# Design review: a minibinder against rhodanese domain-containing protein CG4456

The starting design was a 63-residue, three-helix minibinder that laid its second helix across the target, rhodanese domain-containing protein CG4456 from Endopterygota. All structures and binding effects here were predicted, and none was measured experimentally.

Target sequence, possibly a single domain: MIGAKVLKYDRCAAPKSLTKATRLMEYSNAWPSFVKHYCSVINDIEIVSYEYIKQLKNRPNILLIDVREPQELKETGQIPSSINIPLGQIANELGPNVDRDTFKAKYGREKPEKNSEIIFHCRIGKRSQNAAELARTLGFQNTKNYLGSWLEWAEKEGLPK

Starting design: QEDELSLDEILEFLKKNEENPPVAFFFYIKFLRELEESGDEDEEKKEKVERIFEKVIEKAKSQ

Here is the predicted structure of the unmutated complex.
């Protein structure tokens, strides 16, 4: 059995690889502060179940974001009540460059507040884990991951995977 | 298709967010971790990410 250290993947440890840019961070004193901030905000991303997702139609204040690329949704469908924001666009769409009126017009949903509950999913839960962590760095305090994602949803709903 | 983030995808996200140091730092850390796990030896990508992150550092210093 690999020890608890491996099971508790060390998301906060600095990578062992060092680059020129990494050395510049060390010289600027910015890197230790940034790493500490990064670690403090990405811990404890809550995982939600398929059953929790099924109940979202009864909880309109919870935002479900599918971070797959649009072509994937065309091929498989999407979870009801979800909106699509590809992972690479999360920072822009949830950040200050997209105001509330623009977000509402584009997605049909209110732009989330910093304390809003936001659930991310993708195909297998890995891109959405990154999305939830990224949103934490943007200041969203209540981000969660539907880890089962589209594969689980499709399996339980009898839909294309 | 629906896979883990590739090094190319992370690099693009880093580039897209170079004006926002906290977000850029997030993707930079992800890049280094994925590089370590993949064993990729593409020096061109390593040099490119270093150049981008130098810009991020300068932006962070100016704030």
């Amino acid at each position: 059995m690999i020890g608890a250290k491996v099971l508790k993947y060390d998301r906060c440890a600095a990578p062992k690889s060092l680059t020129k840019a990494t050395r510049l961070m060390e010289y600027s004193n910015a890197w230790p502060s940034f790493v500490k901030h990064y670690c403090s905000v990405i811990n404890d991303i809550e995982i939600v179940s398929y059953e929790y997702i099924k109940q979202l139609k009864n909880r309109p204040n919870i935002l479900l974001i599918d971070v797959r690329e649009p072509q994937e949704l065309k091929e498989t469908g999407q979870i009801p009540s979800s909106i699509n924001i590809p992972l690479g666009q999360i920072a822009n769409e949830l950040g200050p460059n997209v105001d509330r009126d623009t977000f509402k017009a584009k997605y049909g949903r209110e732009k989330p507040e910093k304390n809003s509950e936001i659930i991310f999913h993708c195909r297998i839960g890995k891109r959405s884990q990154n999305a939830a962590e990224l949103a934490r760095t943007l200041g969203f305090q209540n981000t969660k991951n539907y880890l089962g994602s589209w594969l689980e949803w499709a399996e339980k709903e009898g839909l294309p995977k | 298709q629906e896979d883990e983030l590739s090094l190319d995808e992370i690099l693009e996200f880093l580039k897209k967010n170079e004006e926002n140091p906290p977000v850029a730092f997030f993707f930079y850390i992800k890049f280094l971790r994925e590089l370590e796990e993949s064993g990729d030896e593409d020096e061109e990508k390593k040099e490119k990410v270093e150049r981008i992150f130098e810009k991020v550092i300068e932006k962070a210093k100016s704030q």

On binder helix 2, F25, F26, Y28 and I29 met an aromatic patch formed by target W31, F34 and Y38, while K30 paired with target E133. The N-terminal loop and helix 1 reached target K126, L87 and G88, and helix 3 rested against target T19 and M25.

## 1. E4->F and E54->V

Binder E4, in the loop, formed a salt bridge with target K126, while E54 on helix 3 had no steady partner. The double variant was predicted to bind worse and was dropped. F4 still lay against K126, V54 only grazed target L24, and the binder shifted. Losing the charge pair may have contributed, but neither mutation was tested alone.

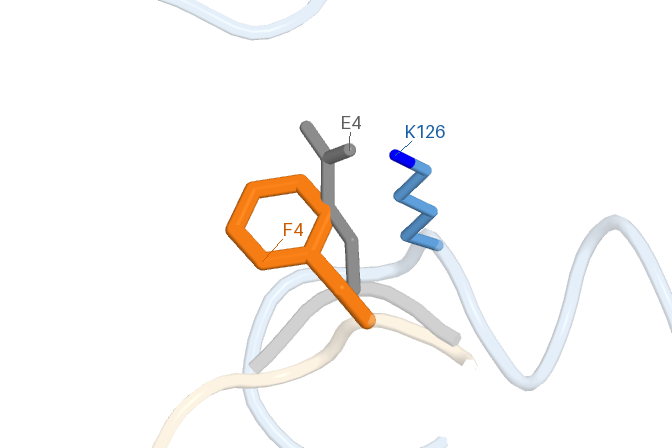
E4->F beside target K126, with the old side chain gray, the new one orange and the target blue. Throughout, dashed lines are the polar contacts of just the one model drawn; the text follows the consensus of the predictions, so the two can differ.

## 2. P22->K

Binder P22, on helix 2, only brushed target F34. Against the starting design, P22->K likely tied on predicted binding and was not kept. The longer lysine reached target H37, and binder F25 gained target W31 and Y38, but binder V23 left target A91. These changes may have offset one another.

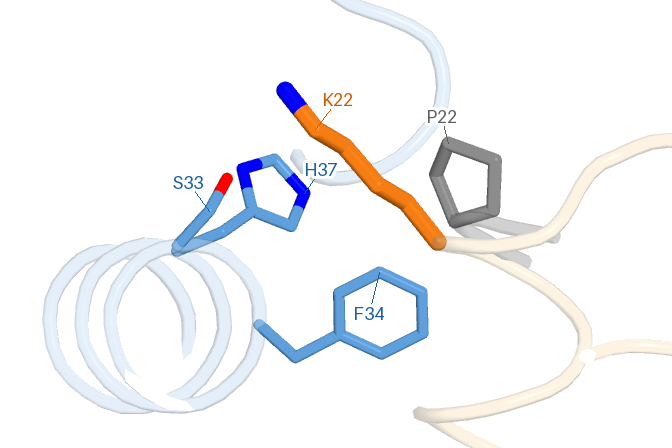
P22->K with target S33, F34 and H37.

## 3. E36->L

Binder E36, on helix 2, lay against target K16 and hydrogen-bonded to its backbone. E36->L was expected to lower affinity, so the starting design stood. Leucine touched target P15 instead, and binder E50 lost target T19. A nonpolar side chain cannot hydrogen-bond to this loop, which probably accounted for the cost.

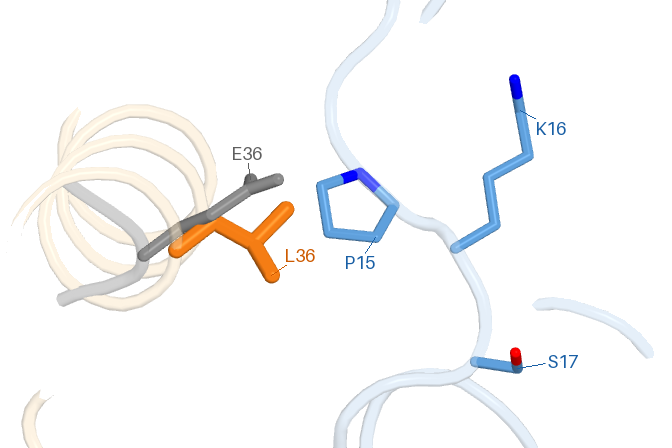
E36->L with target P15, K16 and S17.

## 4. K30->Q

Binder K30, midway along helix 2, made a salt bridge with target E133 and a hydrogen bond with N130. The K30->Q variant bound worse in the model and was set aside. Glutamine hydrogen-bonded to target Y38, while binder I29 lost its contact with that ring. A neutral amide was apparently a poor substitute for a positive charge beside E133.

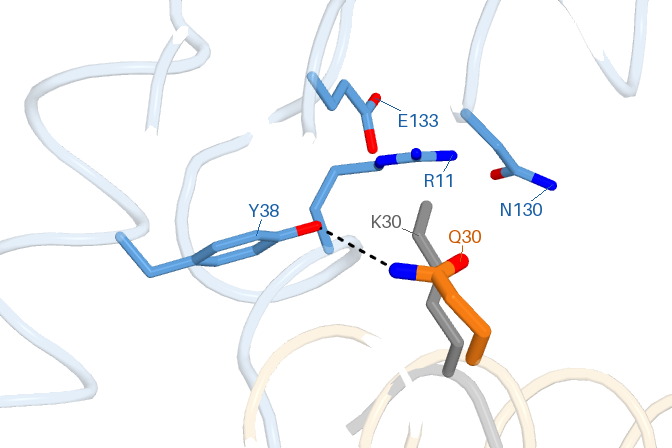
K30->Q with target R11, Y38, N130 and E133.

## 5. F53->M

Binder F53, on helix 3, rested on target M25. Against the starting design, F53->M likely won on predicted binding, and it became the best design so far. Methionine kept that contact and added target A21, while binder D3 gained target K126 and binder K30 gained target Y38. A flexible chain may have followed this helical surface better than a rigid ring.

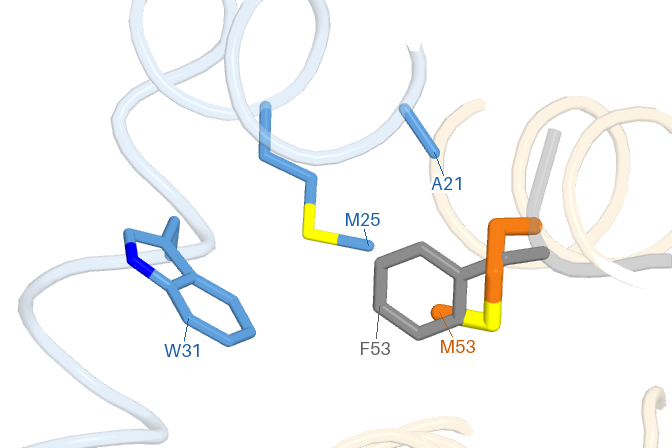
F53->M with target A21, M25 and W31.

## 6. F25->M

Binder F25, on helix 2, now touched target M25, W31 and F34. F25->M was expected to raise affinity and was carried forward with M53. The new methionine kept W31 and F34 and exchanged target M25 for A30, while binder F26 gained target T137. The slimmer side chain plausibly settled more easily against the two target rings.

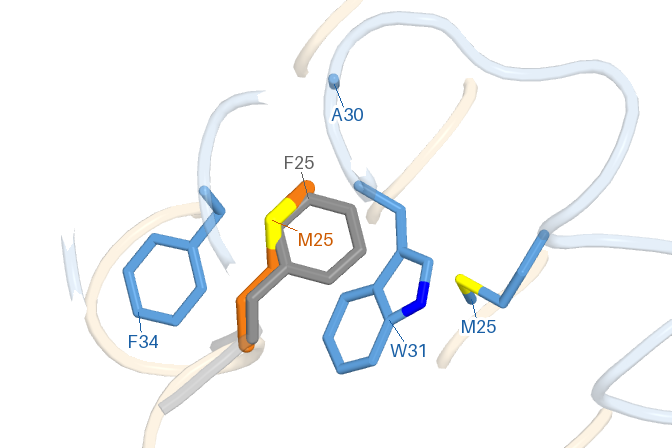
Binder F25->M with target M25, A30, W31 and F34.

## 7. F27->W and K61->D

Binder F27, on helix 2, leaned on target L134, and K61 on helix 3 made no lasting contact. The double variant was predicted to bind better, and both mutations joined the best design so far. W27 lay against target L87, while D61 hydrogen-bonded to target S28 and the backbone of N29 and A30. Aspartate suits the exposed backbone amides near the start of a helix, but the gain could have come from either mutation or both.

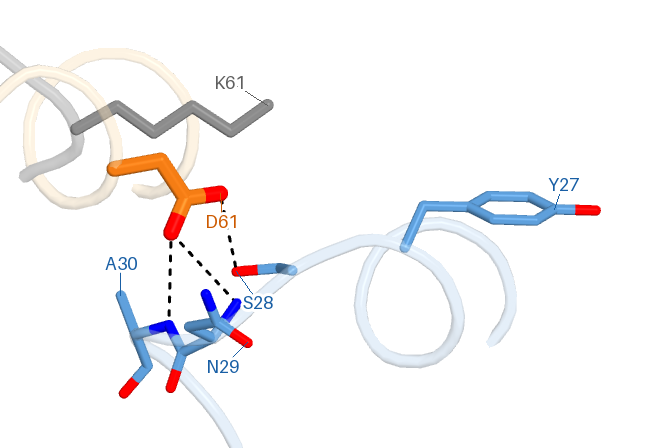
K61->D with target Y27, S28, N29 and A30.

## 8. E47->D

Binder E47, on helix 3, had no stable contact with the target. Against the best design so far, E47->D likely tied on computed binding and was not adopted. Aspartate found no partner either, so shortening the side chain presumably changed little at the interface.

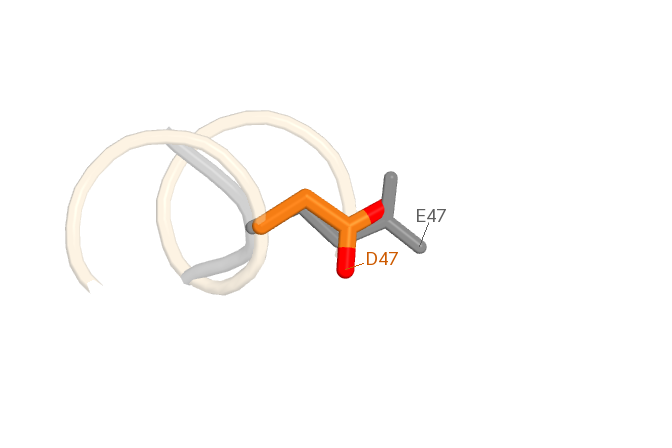
E47->D, with no target residue near enough to draw.

## 9. F13->W and R33->E

Binder F13, on helix 1, covered target L87 and G88. R33, on helix 2, lay along target R11 and hydrogen-bonded to its backbone and to target Y38. Together the mutations were expected to leave affinity intact, and neither was kept. W13 covered the same residues, and the new glutamate held Y38 but lost R11. The surviving contacts may have been sufficient.

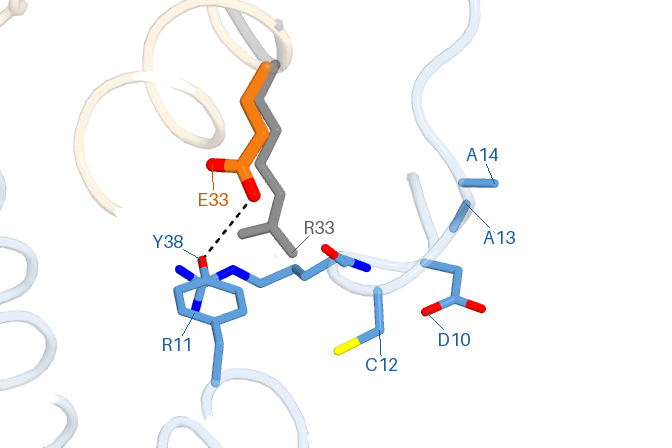
R33->E with target D10 through A14 and Y38.

## 10. L32->S

Binder L32, on helix 2, sat against P15 in a target loop. The L32->S variant was predicted to bind about as well, and leucine stayed. Serine still touched P15, and binder M25 regained target A30. This loop contact did not seem to require a large hydrophobic group.

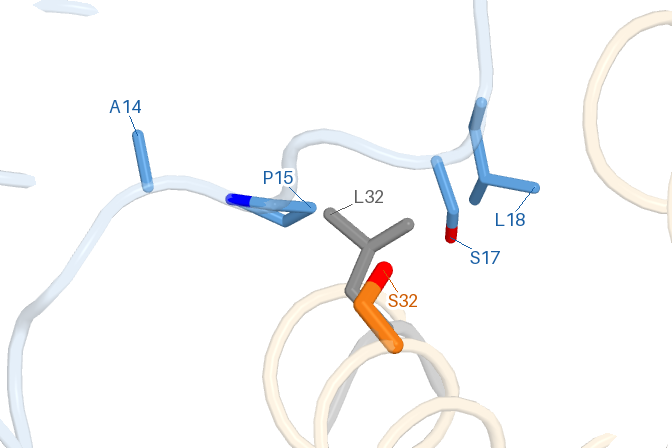
L32->S with target A14, P15, S17 and L18.

## 11. E4->R

Binder E4 still formed its salt bridge with target K126. Reversing the charge gave a likely tie in predicted binding, so the best design so far was unchanged. Arginine scarcely reached K126, but neighbouring binder D3 made contact with it. The bridge therefore looked dispensable, and its loss alone was unlikely to explain step 1.

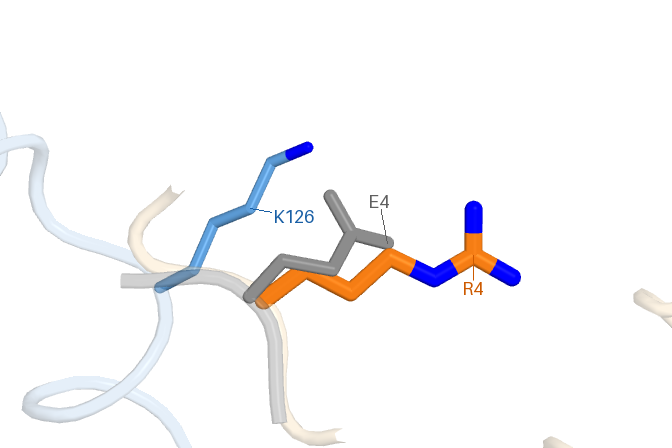
E4->R with target K126.

## 12. L32->Q

Binder L32, whose partner was target P15, was next changed to glutamine. The mutation was expected to leave affinity intact and was not retained. Q32 kept P15 and added a hydrogen bond to the backbone of target K16. That bond may only have repaid the cost of taking polar groups out of water.

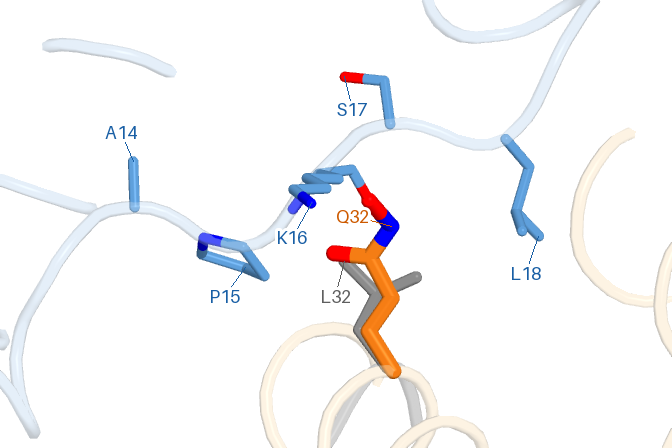
L32->Q with target A14 through L18.

## 13. E50->K

Binder E50, on helix 3, touched target T19, K20 and A21, hydrogen-bonding to T19 and the K20 backbone. The E50->K variant bound about as well in the model and was not kept. Lysine gave up those interactions for contact with target T22, and binder L32 moved from target P15 to S17. The glutamate's bonds apparently brought little net benefit.

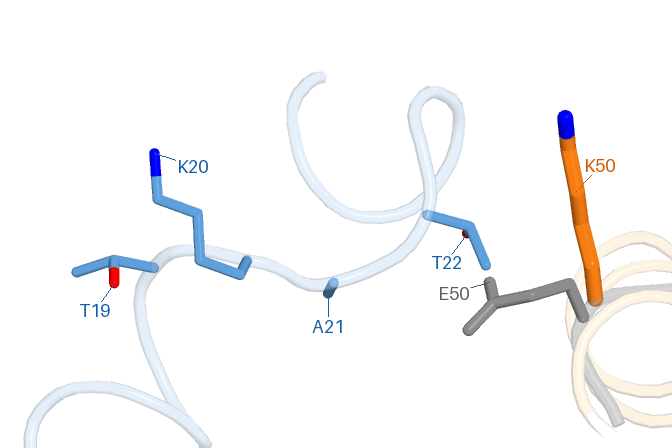
E50->K with target T19, K20, A21 and T22.

## 14. F26->W

Binder F26, on helix 2, nestled among target Y38, E133, L134 and T137. Against the best design so far, F26->W likely lost on predicted binding by a wide margin, and it was discarded. Tryptophan kept those partners and added target N130, but binder K30 stopped packing against N130 and binder F13 left target L87. The larger ring probably overfilled the site and disturbed the surrounding fit.

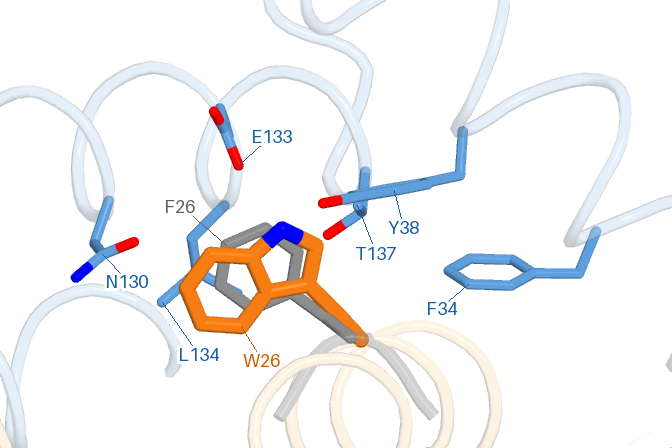
F26->W with target F34, Y38, N130, E133, L134 and T137.

## 15. R33->Q

Binder R33 linked the backbone of target R11 with target Y38 through hydrogen bonds. R33->Q was expected to preserve affinity, and arginine remained. Glutamine still touched R11 and bonded to Y38, but lost the backbone bond. Neither that bond nor the positive charge appeared essential.

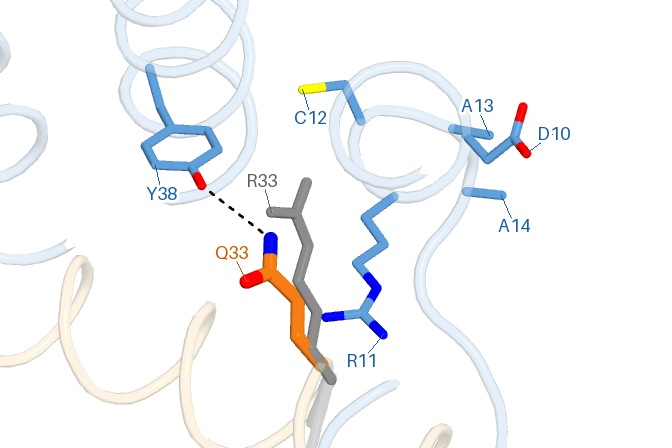
R33->Q with target D10 through A14 and Y38.

## 16. I29->Q

Binder I29, on helix 2, pressed against target W31, F34 and Y38. The I29->Q variant was predicted to bind worse and was dropped. Glutamine retained only Y38, while binder V23 lost target L138 and binder F26 lost target T137. A polar amide probably suited the aromatic patch less well than a branched hydrocarbon.

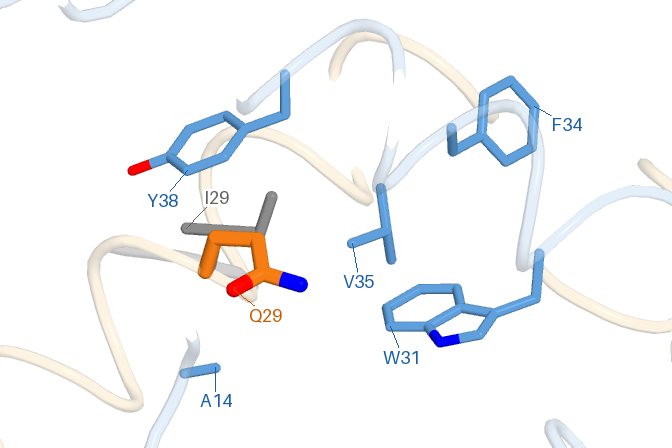
I29->Q with target A14, W31, F34, V35 and Y38.

## 17. F13->L

Binder F13 spanned target L87 and G88. Against the best design so far, F13->L likely tied on modelled binding and was not taken forward. Leucine only skimmed G88, while binder D3 gained contact with target K126. The ring on helix 1 thus seemed a minor contributor.

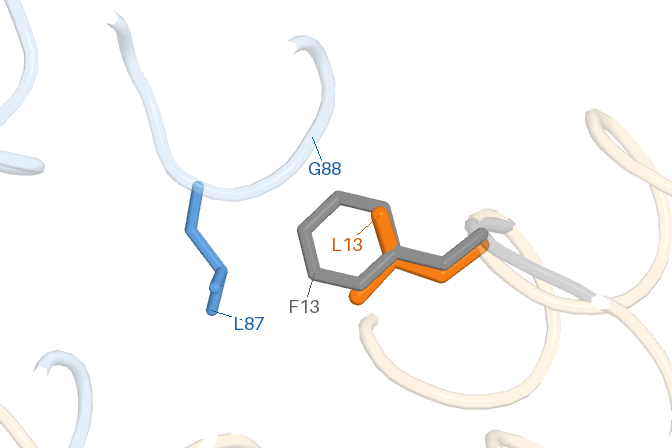
F13->L with target L87 and G88.

## 18. R33->E

Binder R33, the partner of target R11 and Y38, was changed to glutamate, this time without F13->W. The mutation was expected to leave affinity about level and was not kept. Glutamate lost R11 but still hydrogen-bonded to Y38. Every residue tried here made that bond, which may explain the position's tolerance, although the need for it was never tested.

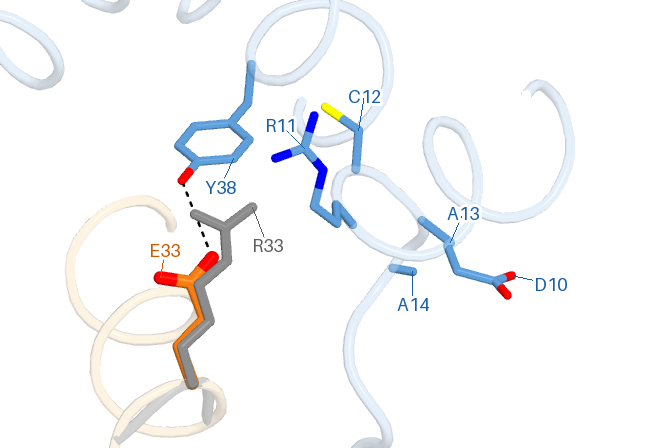
R33->E with target D10 through A14 and Y38.

## 19. Y28->W and D61->S

Binder Y28, on helix 2, hydrogen-bonded to target T19 and lay against target M25 and W31. Binder D61 bonded to target S28, N29 and A30. The double variant was predicted to bind worse and was set aside. W28 added target A21 but lost the T19 bond, and S61 kept only a glancing contact with S28. Lost hydrogen bonds at either site could have been responsible.

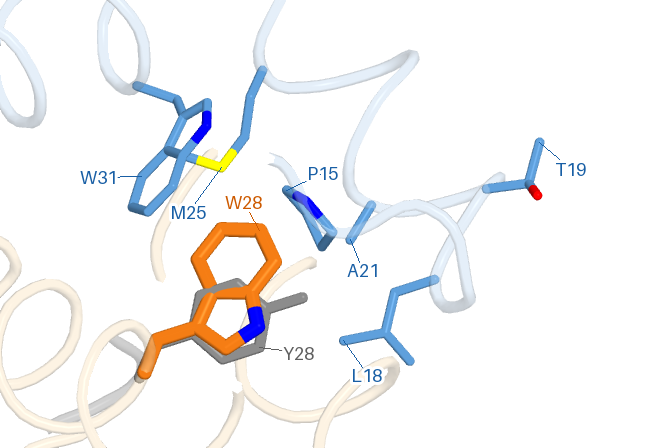
Y28->W with target P15, L18, T19, A21, M25 and W31.

## The final design and what the target wants

The best design overall came from step 7 and carried F25->M, F27->W, F53->M and K61->D. It was predicted to bind far better than the start, and its interface was modelled with confidence.

Final sequence: QEDELSLDEILEFLKKNEENPPVAMFWYIKFLRELEESGDEDEEKKEKVERIMEKVIEKADSQ

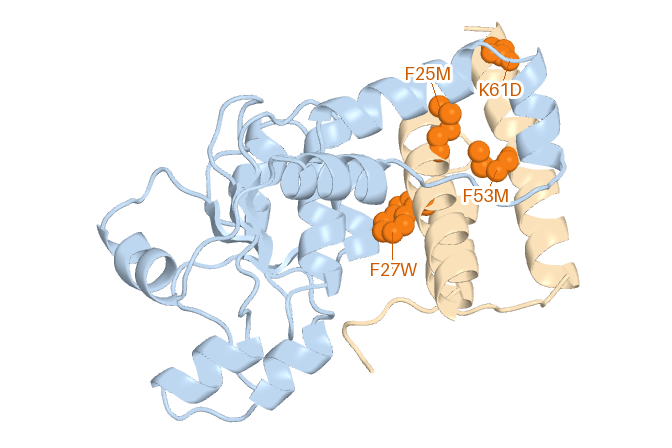
The final complex, with the target pale blue, the binder pale orange and the side chains that differ from the start as orange spheres.

The predictions favored a closely fitted hydrophobic face on binder helix 2: methionine at 25 against target W31 and F34, isoleucine at 29 against those rings and Y38, and phenylalanine at 26 between target Y38 and L134. Beside it, they favored lysine at 30, paired with target E133. Methionine at 53 and glutamate at 36 were also preferred when tested, although neither held a steady target contact in the final model.

Binder W27 against target L87 and D61 against target S28 through A30 were favored as a pair, and the case for Y28 likewise rested on a double mutation. Binder D3 ended up bonded to the backbone of target R123 through K126 and paired with R127, but was never varied. Binder positions 13, 22, 32, 33, 47 and 50 tolerated the substitutions tried, and position 4 accepted arginine.

The predictions argued against glutamine at binder position 29 or 30, against leucine at 36 and, most strongly, against enlarging the ring at 26 to tryptophan.